# Design review: a helical minibinder against a HEPN domain protein

The starting design is a 72-residue, three-helix minibinder that lies across a mostly helical face of its target, a HEPN domain-containing protein from Pseudomonadales.

Target sequence: MDDYAHAGKRLHRDADYLYDQQRYATASHLYGLSAECSIKAFITQQPGQQKVPYKHIPELVDDAKRLVNGRRGSHLLNVISSPDFMSGWQIGNRYWDNRYFSQQQCKEFKHSANRALRCLGVV

Starting design: SSEDEEENEEILAEAGGKNPTADQLEKILNNATKSFKKLAEEGGDDREEFLKAAEAFEKEAEAIVEEKKANS

In silico complex, binder last:
Amino acid sequence: MDDYAHAGKRLHRDADYLYDQQRYATASHLYGLSAECSIKAFITQQPGQQKVPYKHIPELVDDAKRLVNGRRGSHLLNVISSPDFMSGWQIGNRYWDNRYFSQQQCKEFKHSANRALRCLGVV
Amino acid sequence: SSEDEEENEEILAEAGGKNPTADQLEKILNNATKSFKKLAEEGGDDREEFLKAAEAFEKEAEAIVEEKKANS
């Protein structure tokens, strides 16, 4: 049974392949999906069996701030509370065109997604 | 699936880890498309990320096919 944690890791790795091939719009989209899976994985790990919100970044971040607690939760909260975390990312971004998408913007999404993914490994 | 991940790693290793050919990149993306479609079929409560991932991989593979046509 696959879960959000596995998907988050796979999506980040696949996004890295596309980033290295200068496919920045597609990589940026995948980094956001990776970050969403990491957040949802963390929510599923909370005591009390919280339902995973059917939302996307940025609204998912607000729900995660309410649902996540404890020591491991404070690491994730530090990551997602940064004003730069996945800033500008949207699930339905209509300007996903690799020819015009900036490397710097994609690199910022990559950084945000990596920070969220790393929180899953902290016990 | 893990088989798709292993095949993609082999493809990237043949390319030296950085610059796959257009054909190699298309294979990588098609494998990822299949994996995330299957994950969406088997998945838990919320499949949206898996479906959106499969769509993104598929669209990117299509873009590569178009680029190959433009360059042939």

Helix 1 of the binder runs past target Arg10, Arg13 and Tyr17. In the middle of the interface, binder Phe36, Phe50 and Phe57 cover a patch that includes target Tyr4, Ala7, Leu11 and Leu30. Salt bridges flank them: binder Asp46 and Glu49 pair with target Lys40, and binder Glu60 and Glu67 with target Arg23.

Every structure and outcome here reflects a computed view of the interface, not a laboratory measurement. Each step makes one or two swaps in the reference, meaning the best binder so far, and is judged against it.

## Step 1: Asn8Thr

Binder Asn8, on helix 1, only grazes target Arg10. With threonine there, computed binding goes down sharply, and the starting design remains the reference. The variant cannot be placed reliably on the target. A β-branched side chain may unsettle the helix, but so faint a contact does not explain the loss.

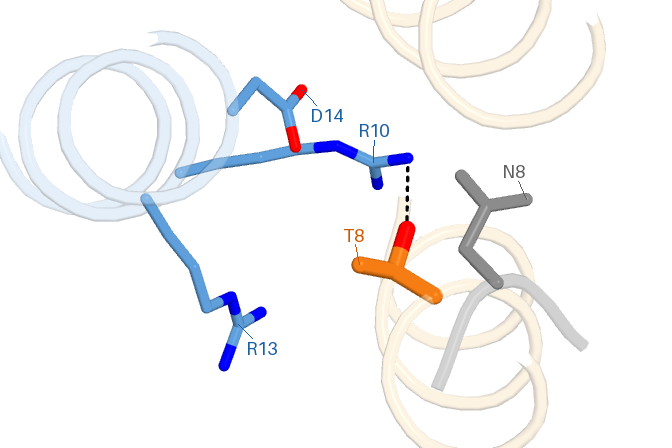
Asn8Thr, with the old side chain in gray, the new one in orange, and target Arg10, Arg13 and Asp14 in blue. Each close-up shows one of several predicted models, with close polar atoms joined by dashes; the text follows the consensus of the predictions, so the two can differ.

## Step 2: Asp4Glu/Glu10Arg

Both swaps fall on helix 1, where Asp4 brushes target Arg10 and binder Glu10 has no consistent partner. Computed binding drops a long way, and the pair is discarded.

Neither new residue holds a target contact. Elsewhere, binder Glu9 loses its salt bridge to target Arg13, binder Lys18 its backbone hydrogen bond to target Gln21, and binder Glu48 its contact with target His56. A less acidic helix may suit the target's arginines poorly, though the two swaps cannot be separated.

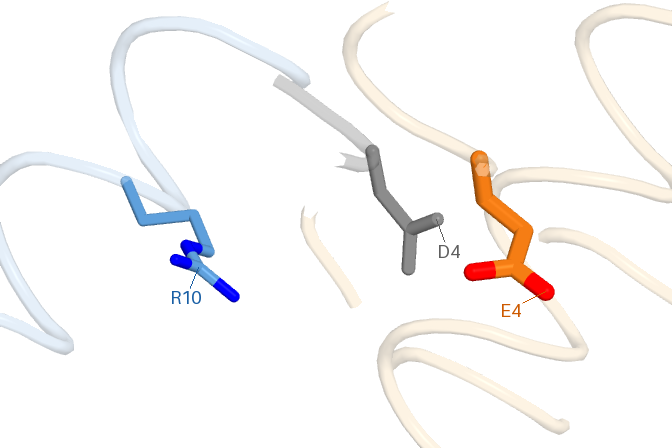
Asp4Glu beside target Arg10.

## Step 3: Ala53Leu

Ala53, on the binder's helix 3, sits just within reach of target Leu11, Leu30 and Leu33. Leucine sends computed binding far down, so alanine stays. No dependable pose emerges. Although the surroundings are hydrophobic, there is probably too little room for a larger side chain.

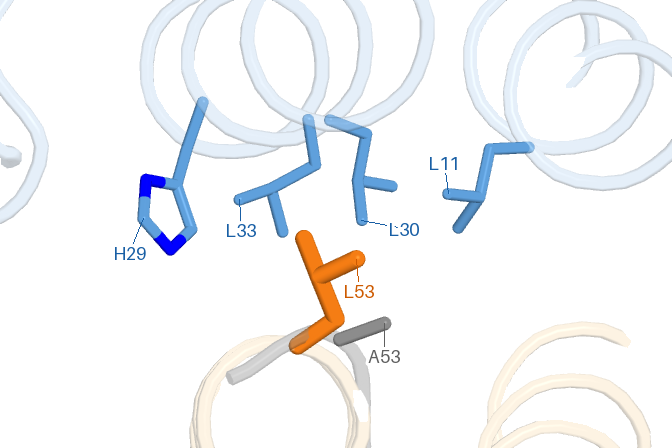
Ala53Leu overlaid on the reference pose, with target Leu11, His29, Leu30 and Leu33.

## Step 4: Glu49Val

Binder Glu49, on helix 3, forms a salt bridge with target Lys40 and lies against target Leu33, Cys37 and the like-charged Glu36. The swap brings a large fall in computed binding and is rejected.

The variant's position is uncertain. Valine would relieve any repulsion from target Glu36, but losing the lysine pairing and a helix-friendly residue plausibly costs more.

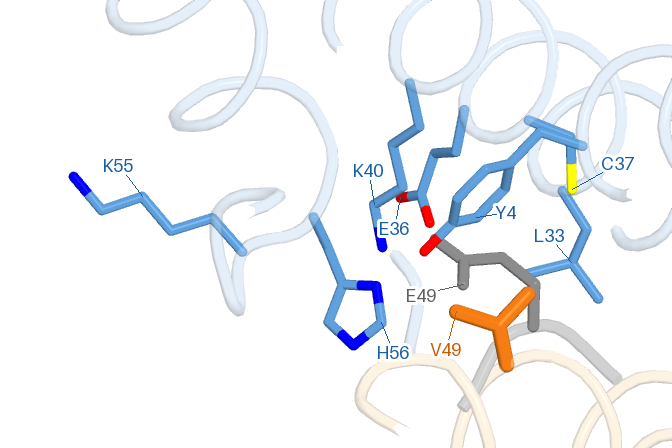
Glu49Val among target Tyr4, Leu33, Glu36, Cys37, Lys40, Lys55 and His56.

## Step 5: Glu9Ala/Glu67Lys

Binder Glu9, on helix 1, pairs with target Arg13, and binder Glu67, late in helix 3, with target Arg23. Computed binding goes down steeply, and both glutamates are retained.

The prediction settles on no clear arrangement. Alanine cannot form a salt bridge, and lysine would put a positive charge near an arginine, so either swap could be responsible.

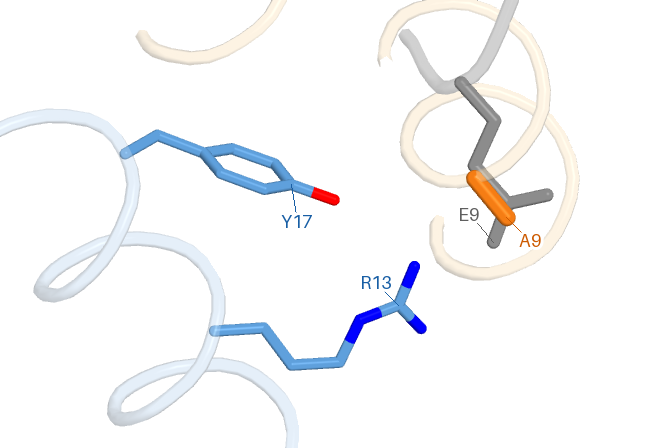
Glu9Ala near target Arg13 and Tyr17.

## Step 6: Glu5Trp

On helix 1, binder Glu5 rests against target Arg10. Tryptophan lowers computed binding greatly and is not kept. Its contacts cannot be read with confidence. An indole can stack on arginine, but here that apparently fails to replace what the smaller, acidic side chain offers.

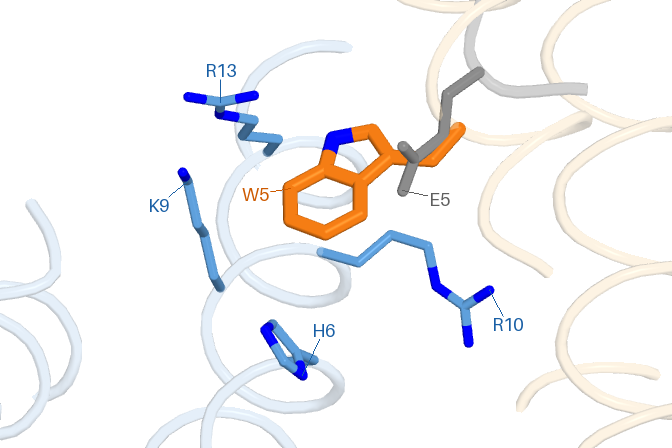
Glu5Trp with target His6, Lys9, Arg10 and Arg13.

## Step 7: Glu5Leu

The same binder glutamate, next to target Arg10, now becomes leucine. Computed binding again goes far down, leaving the reference unchanged. There is no trustworthy pose to inspect. Since two differently sized hydrophobic residues fare alike, the loss of negative charge beside a basic surface is a likelier cause than bulk.

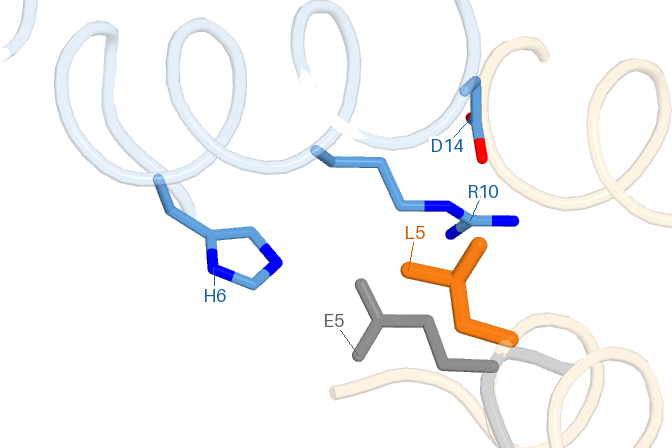
Glu5Leu overlaid on the reference pose, with target His6, Arg10 and Asp14.

## Step 8: Leu12Met/Ile28Leu

Target Tyr17 is met by binder Leu12 from helix 1 and, more lightly, Ile28 from helix 2. These conservative swaps produce a large drop in computed binding, and neither is carried forward. The binder has no well-defined placement. Side-chain shape may matter around the tyrosine or between the binder's own helices, but no contacts are available to confirm this.

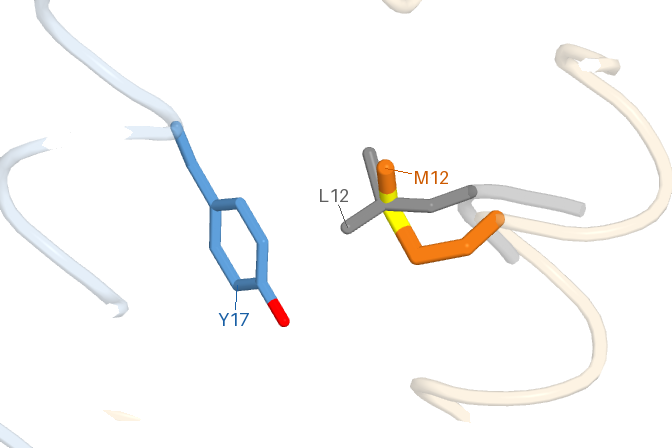
Leu12Met overlaid on the reference pose, beside target Tyr17.

## Step 9: Phe57Tyr

Binder Phe57, midway along helix 3, lies against target Leu11, Asp14 and Leu30. Computed binding goes up, and this variant becomes the reference.

Tyrosine keeps those contacts and adds a hydrogen bond to target Asp14, while binder Leu25 loses its contact with target Gln21. The gain probably comes from matching a mixed surface: the ring still covers the leucines, and the hydroxyl gives the neighboring carboxylate a polar partner.

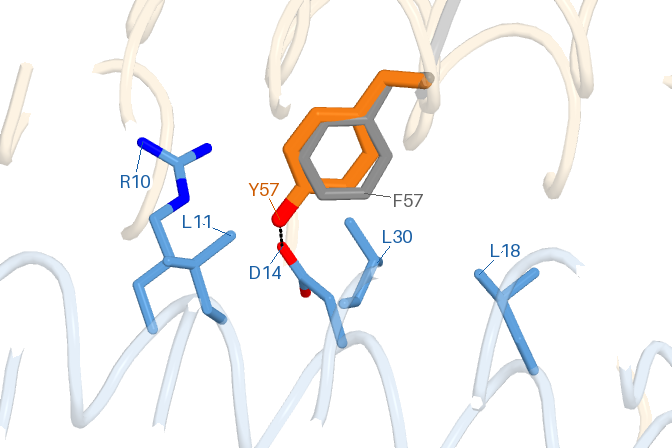
Phe57Tyr among target Arg10, Leu11, Asp14, Leu18 and Leu30.

## Step 10: Ala53Gly

With Tyr57 in place, binder Ala53 loses the methyl group that skims target Leu11, Leu30 and Leu33. Computed binding falls heavily, so the swap is dropped.

No convincing complex is predicted. Glycine likely loosens the helix and leaves a small gap. Taken with step 3, this suggests that alanine is close to the ideal size here.

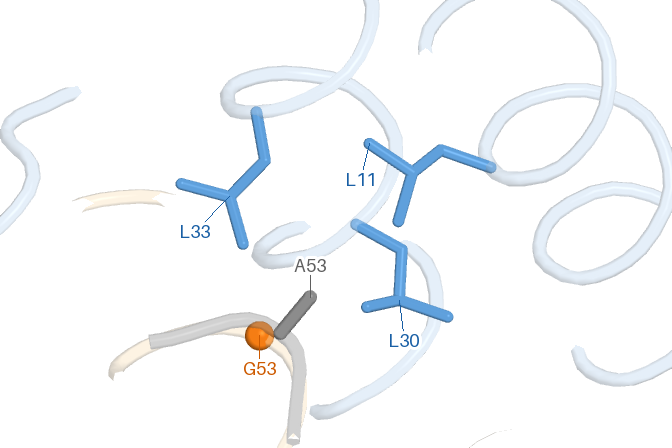
Ala53Gly overlaid on the reference pose, with target Leu11, Leu30 and Leu33.

## Step 11: Lys52Arg/Glu60Asp

On helix 3, binder Lys52 touches target Leu33 and Ile91, while binder Glu60 makes a salt bridge to target Arg23 and a hydrogen bond to target Thr26. Both charges are preserved, yet computed binding goes down by a wide margin. The reference stands.

The new pose is too uncertain to interpret. Aspartate may be too short to serve both partners, although the bulkier arginine could also contribute.

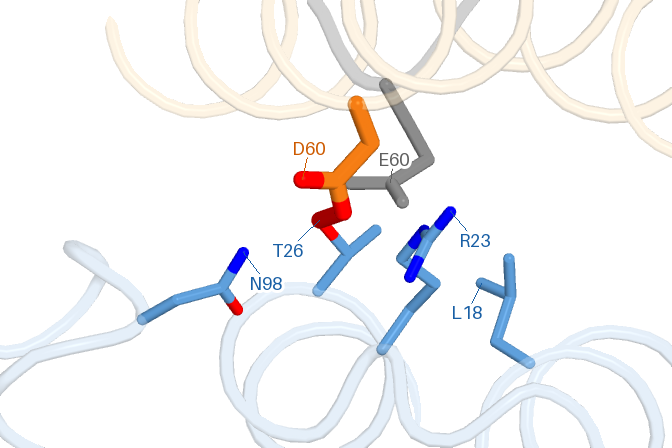
Glu60Asp with target Leu18, Arg23, Thr26 and Asn98.

## Step 12: Asn19Val/Glu48Ser

Asn19, in the binder's first loop, hydrogen-bonds to target Gln21, and binder Glu48, on helix 3, leans on target His56. The result is a steep decline in computed binding, and the pair is set aside.

The variant does not dock in any assured way. Valine has no side-chain hydrogen bond to offer and may strain the loop, while serine shortens the reach toward the histidine. Their shares of the loss are unknown.

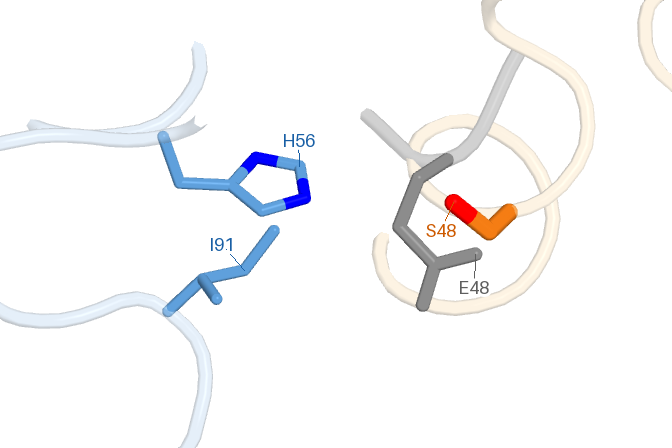
Glu48Ser overlaid on the reference pose, with target His56 and Ile91.

## Step 13: Glu5Tyr/Glu49Arg

In the current reference, binder Glu5 touches target Arg10, hydrogen-bonds to target His6 and pairs with target Arg13. Binder Glu49 still bridges to target Lys40, beside target Leu33, Glu36 and Cys37. Computed binding goes down, and neither swap is adopted.

Binder Tyr5 lies against target Lys9. Binder Arg49 forms a salt bridge with target Glu36 and hydrogen bonds with target His56 and the Lys55 backbone, but sits near the positive Lys40. Binder Asp46 now rests on target Tyr4, having lost its backbone hydrogen bond there and its contact with target Tyr54, and binder Glu42 approaches the like-charged target Asp3. The new bonds seem not to repay the lost pairings and added repulsion.

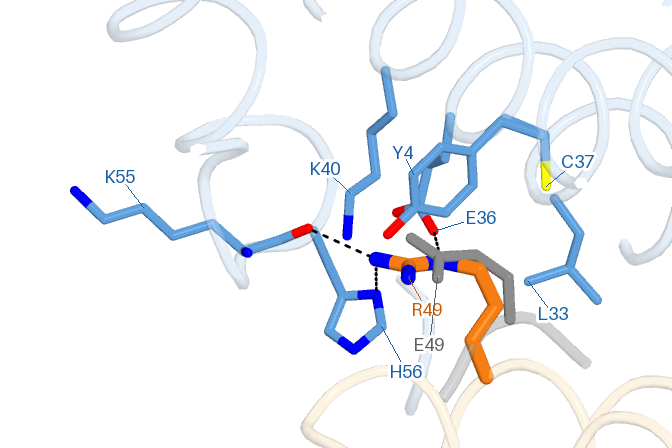
Glu49Arg among target Tyr4, Leu33, Glu36, Cys37, Lys40, Lys55 and His56.

## Step 14: Pro20Leu/Ala32Gly

Binder Pro20, in the first loop, contacts target Tyr17 and Gln21, and binder Ala32, on helix 2, lightly meets target Arg10 and Asp14. Together the swaps raise computed binding, and both join Tyr57 in the new reference.

Binder Leu20 rests on target Gln21, and binder Gly32 just reaches target Arg10. Binder Asp4 and Glu5 gain salt bridges to that arginine, and binder Leu25 meets target Leu18. In exchange, the binder loses the Glu9 bridge to target Arg13, the Asp46 backbone bond to target Tyr4 and the Glu48 contact with target His56. A freer loop or a smaller helix residue may let the binder settle differently, but neither swap can be credited alone.

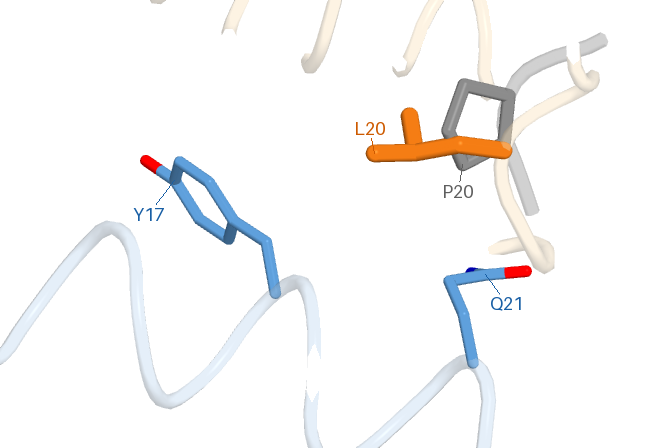
Pro20Leu beside target Tyr17 and Gln21.

## Step 15: Lys52Glu/Ala63Leu

Along helix 3, binder Lys52 now touches target Ile91, and binder Ala63 is at the fringe of target Arg23. Computed binding stays about level, so the reference holds.

Binder Glu52 lies against target Leu33 and Ile91 and forms a salt bridge with target Arg94, while binder Leu63 remains marginal. The new bridge may only offset the cost of taking its charges out of water.

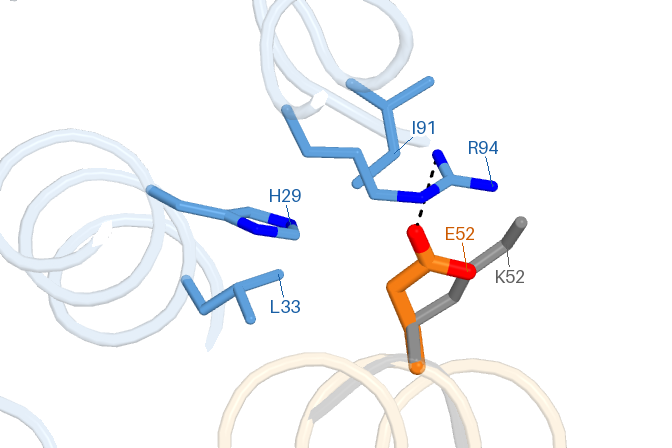
Lys52Glu with target His29, Leu33, Ile91 and Arg94.

## Step 16: Lys69Ala

Lys69, near the binder's C-terminus, has no lasting contact with the target. Computed binding is essentially unchanged, and the swap is not taken up.

Alanine finds no partner either. The distant salt bridges from binder Asp4 and Glu5 to target Arg10 disappear, which suggests that they form loosely and may not explain the gain in step 14.

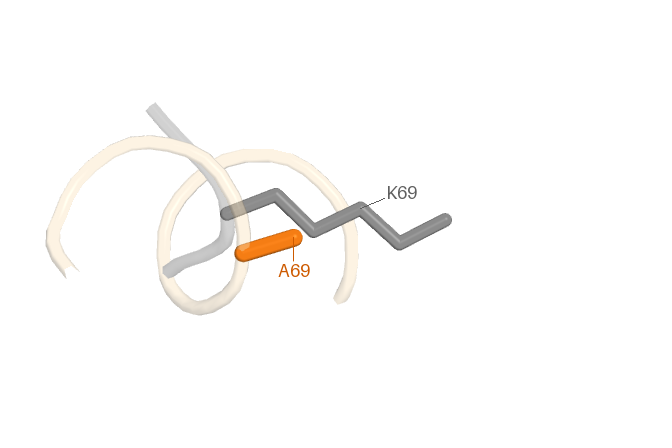
Lys69Ala, with no target residue near enough to draw.

## Step 17: Asp46Trp

From the binder's second loop, Asp46 hydrogen-bonds to target Tyr4, nestles against that ring and target Tyr54, and pairs with target Lys40. Tryptophan takes computed binding down, so aspartate stays.

Binder Trp46 lies on target Asp3 and Tyr4, with a backbone hydrogen bond to the latter, but lacks the links to target Lys40 and Tyr54. Elsewhere, binder Asp4 loses its salt bridge, while packing is gained at target Tyr17, Lys40 and His56. Extra packing appears to be a poor trade for the carboxylate's polar interactions.

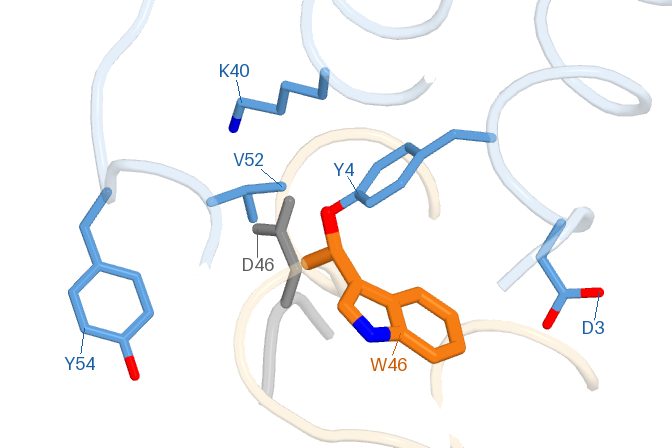
Asp46Trp among target Asp3, Tyr4, Lys40, Val52 and Tyr54.

## The final design

The best design overall is the reference from step 14, carrying Pro20Leu/Ala32Gly/Phe57Tyr. Its computed binding is above that of the start, and its interface is predicted with confidence.

Final sequence: SSEDEEENEEILAEAGGKNLTADQLEKILNNGTKSFKKLAEEGGDDREEFLKAAEAYEKEAEAIVEEKKANS

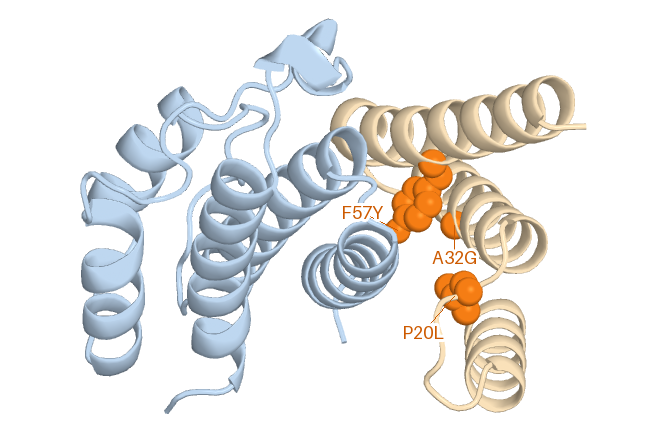
The whole final complex, with the target in pale blue, the binder in pale orange and the side chains that differ from the start as orange spheres.

## What this target wants from a binder

The predictions favor a hydrophobic center with a well-placed polar group. Binder Phe36 and Phe50 cover the patch around target Ala7, though neither is varied here. At binder position 57, tyrosine spans target Leu11 and Leu30 while bonding to target Asp14, and it is the only swap shown to help by itself. Binder position 53 prefers alanine to both leucine and glycine. Binder Leu20 and Gly32 are favored as a pair.

Around this center, the predictions favor acidic side chains facing the target's basic ones: binder Glu5 near target Arg10, binder Asp46 and Glu49 at target Lys40, and binder Glu60 and Glu67 at target Arg23. Single swaps support the first three, whereas the evidence for the last two comes from paired swaps.

The changes to avoid, by these predictions, are hydrophobic replacements at binder positions 5, 46 and 49, resizing Ala53, and threonine at position 8. Even conservative swaps deserve caution near target Tyr17 and Arg23. Binder position 69 tolerates alanine, and positions 52 and 63 tolerate glutamate and leucine together, but neither change raises computed binding.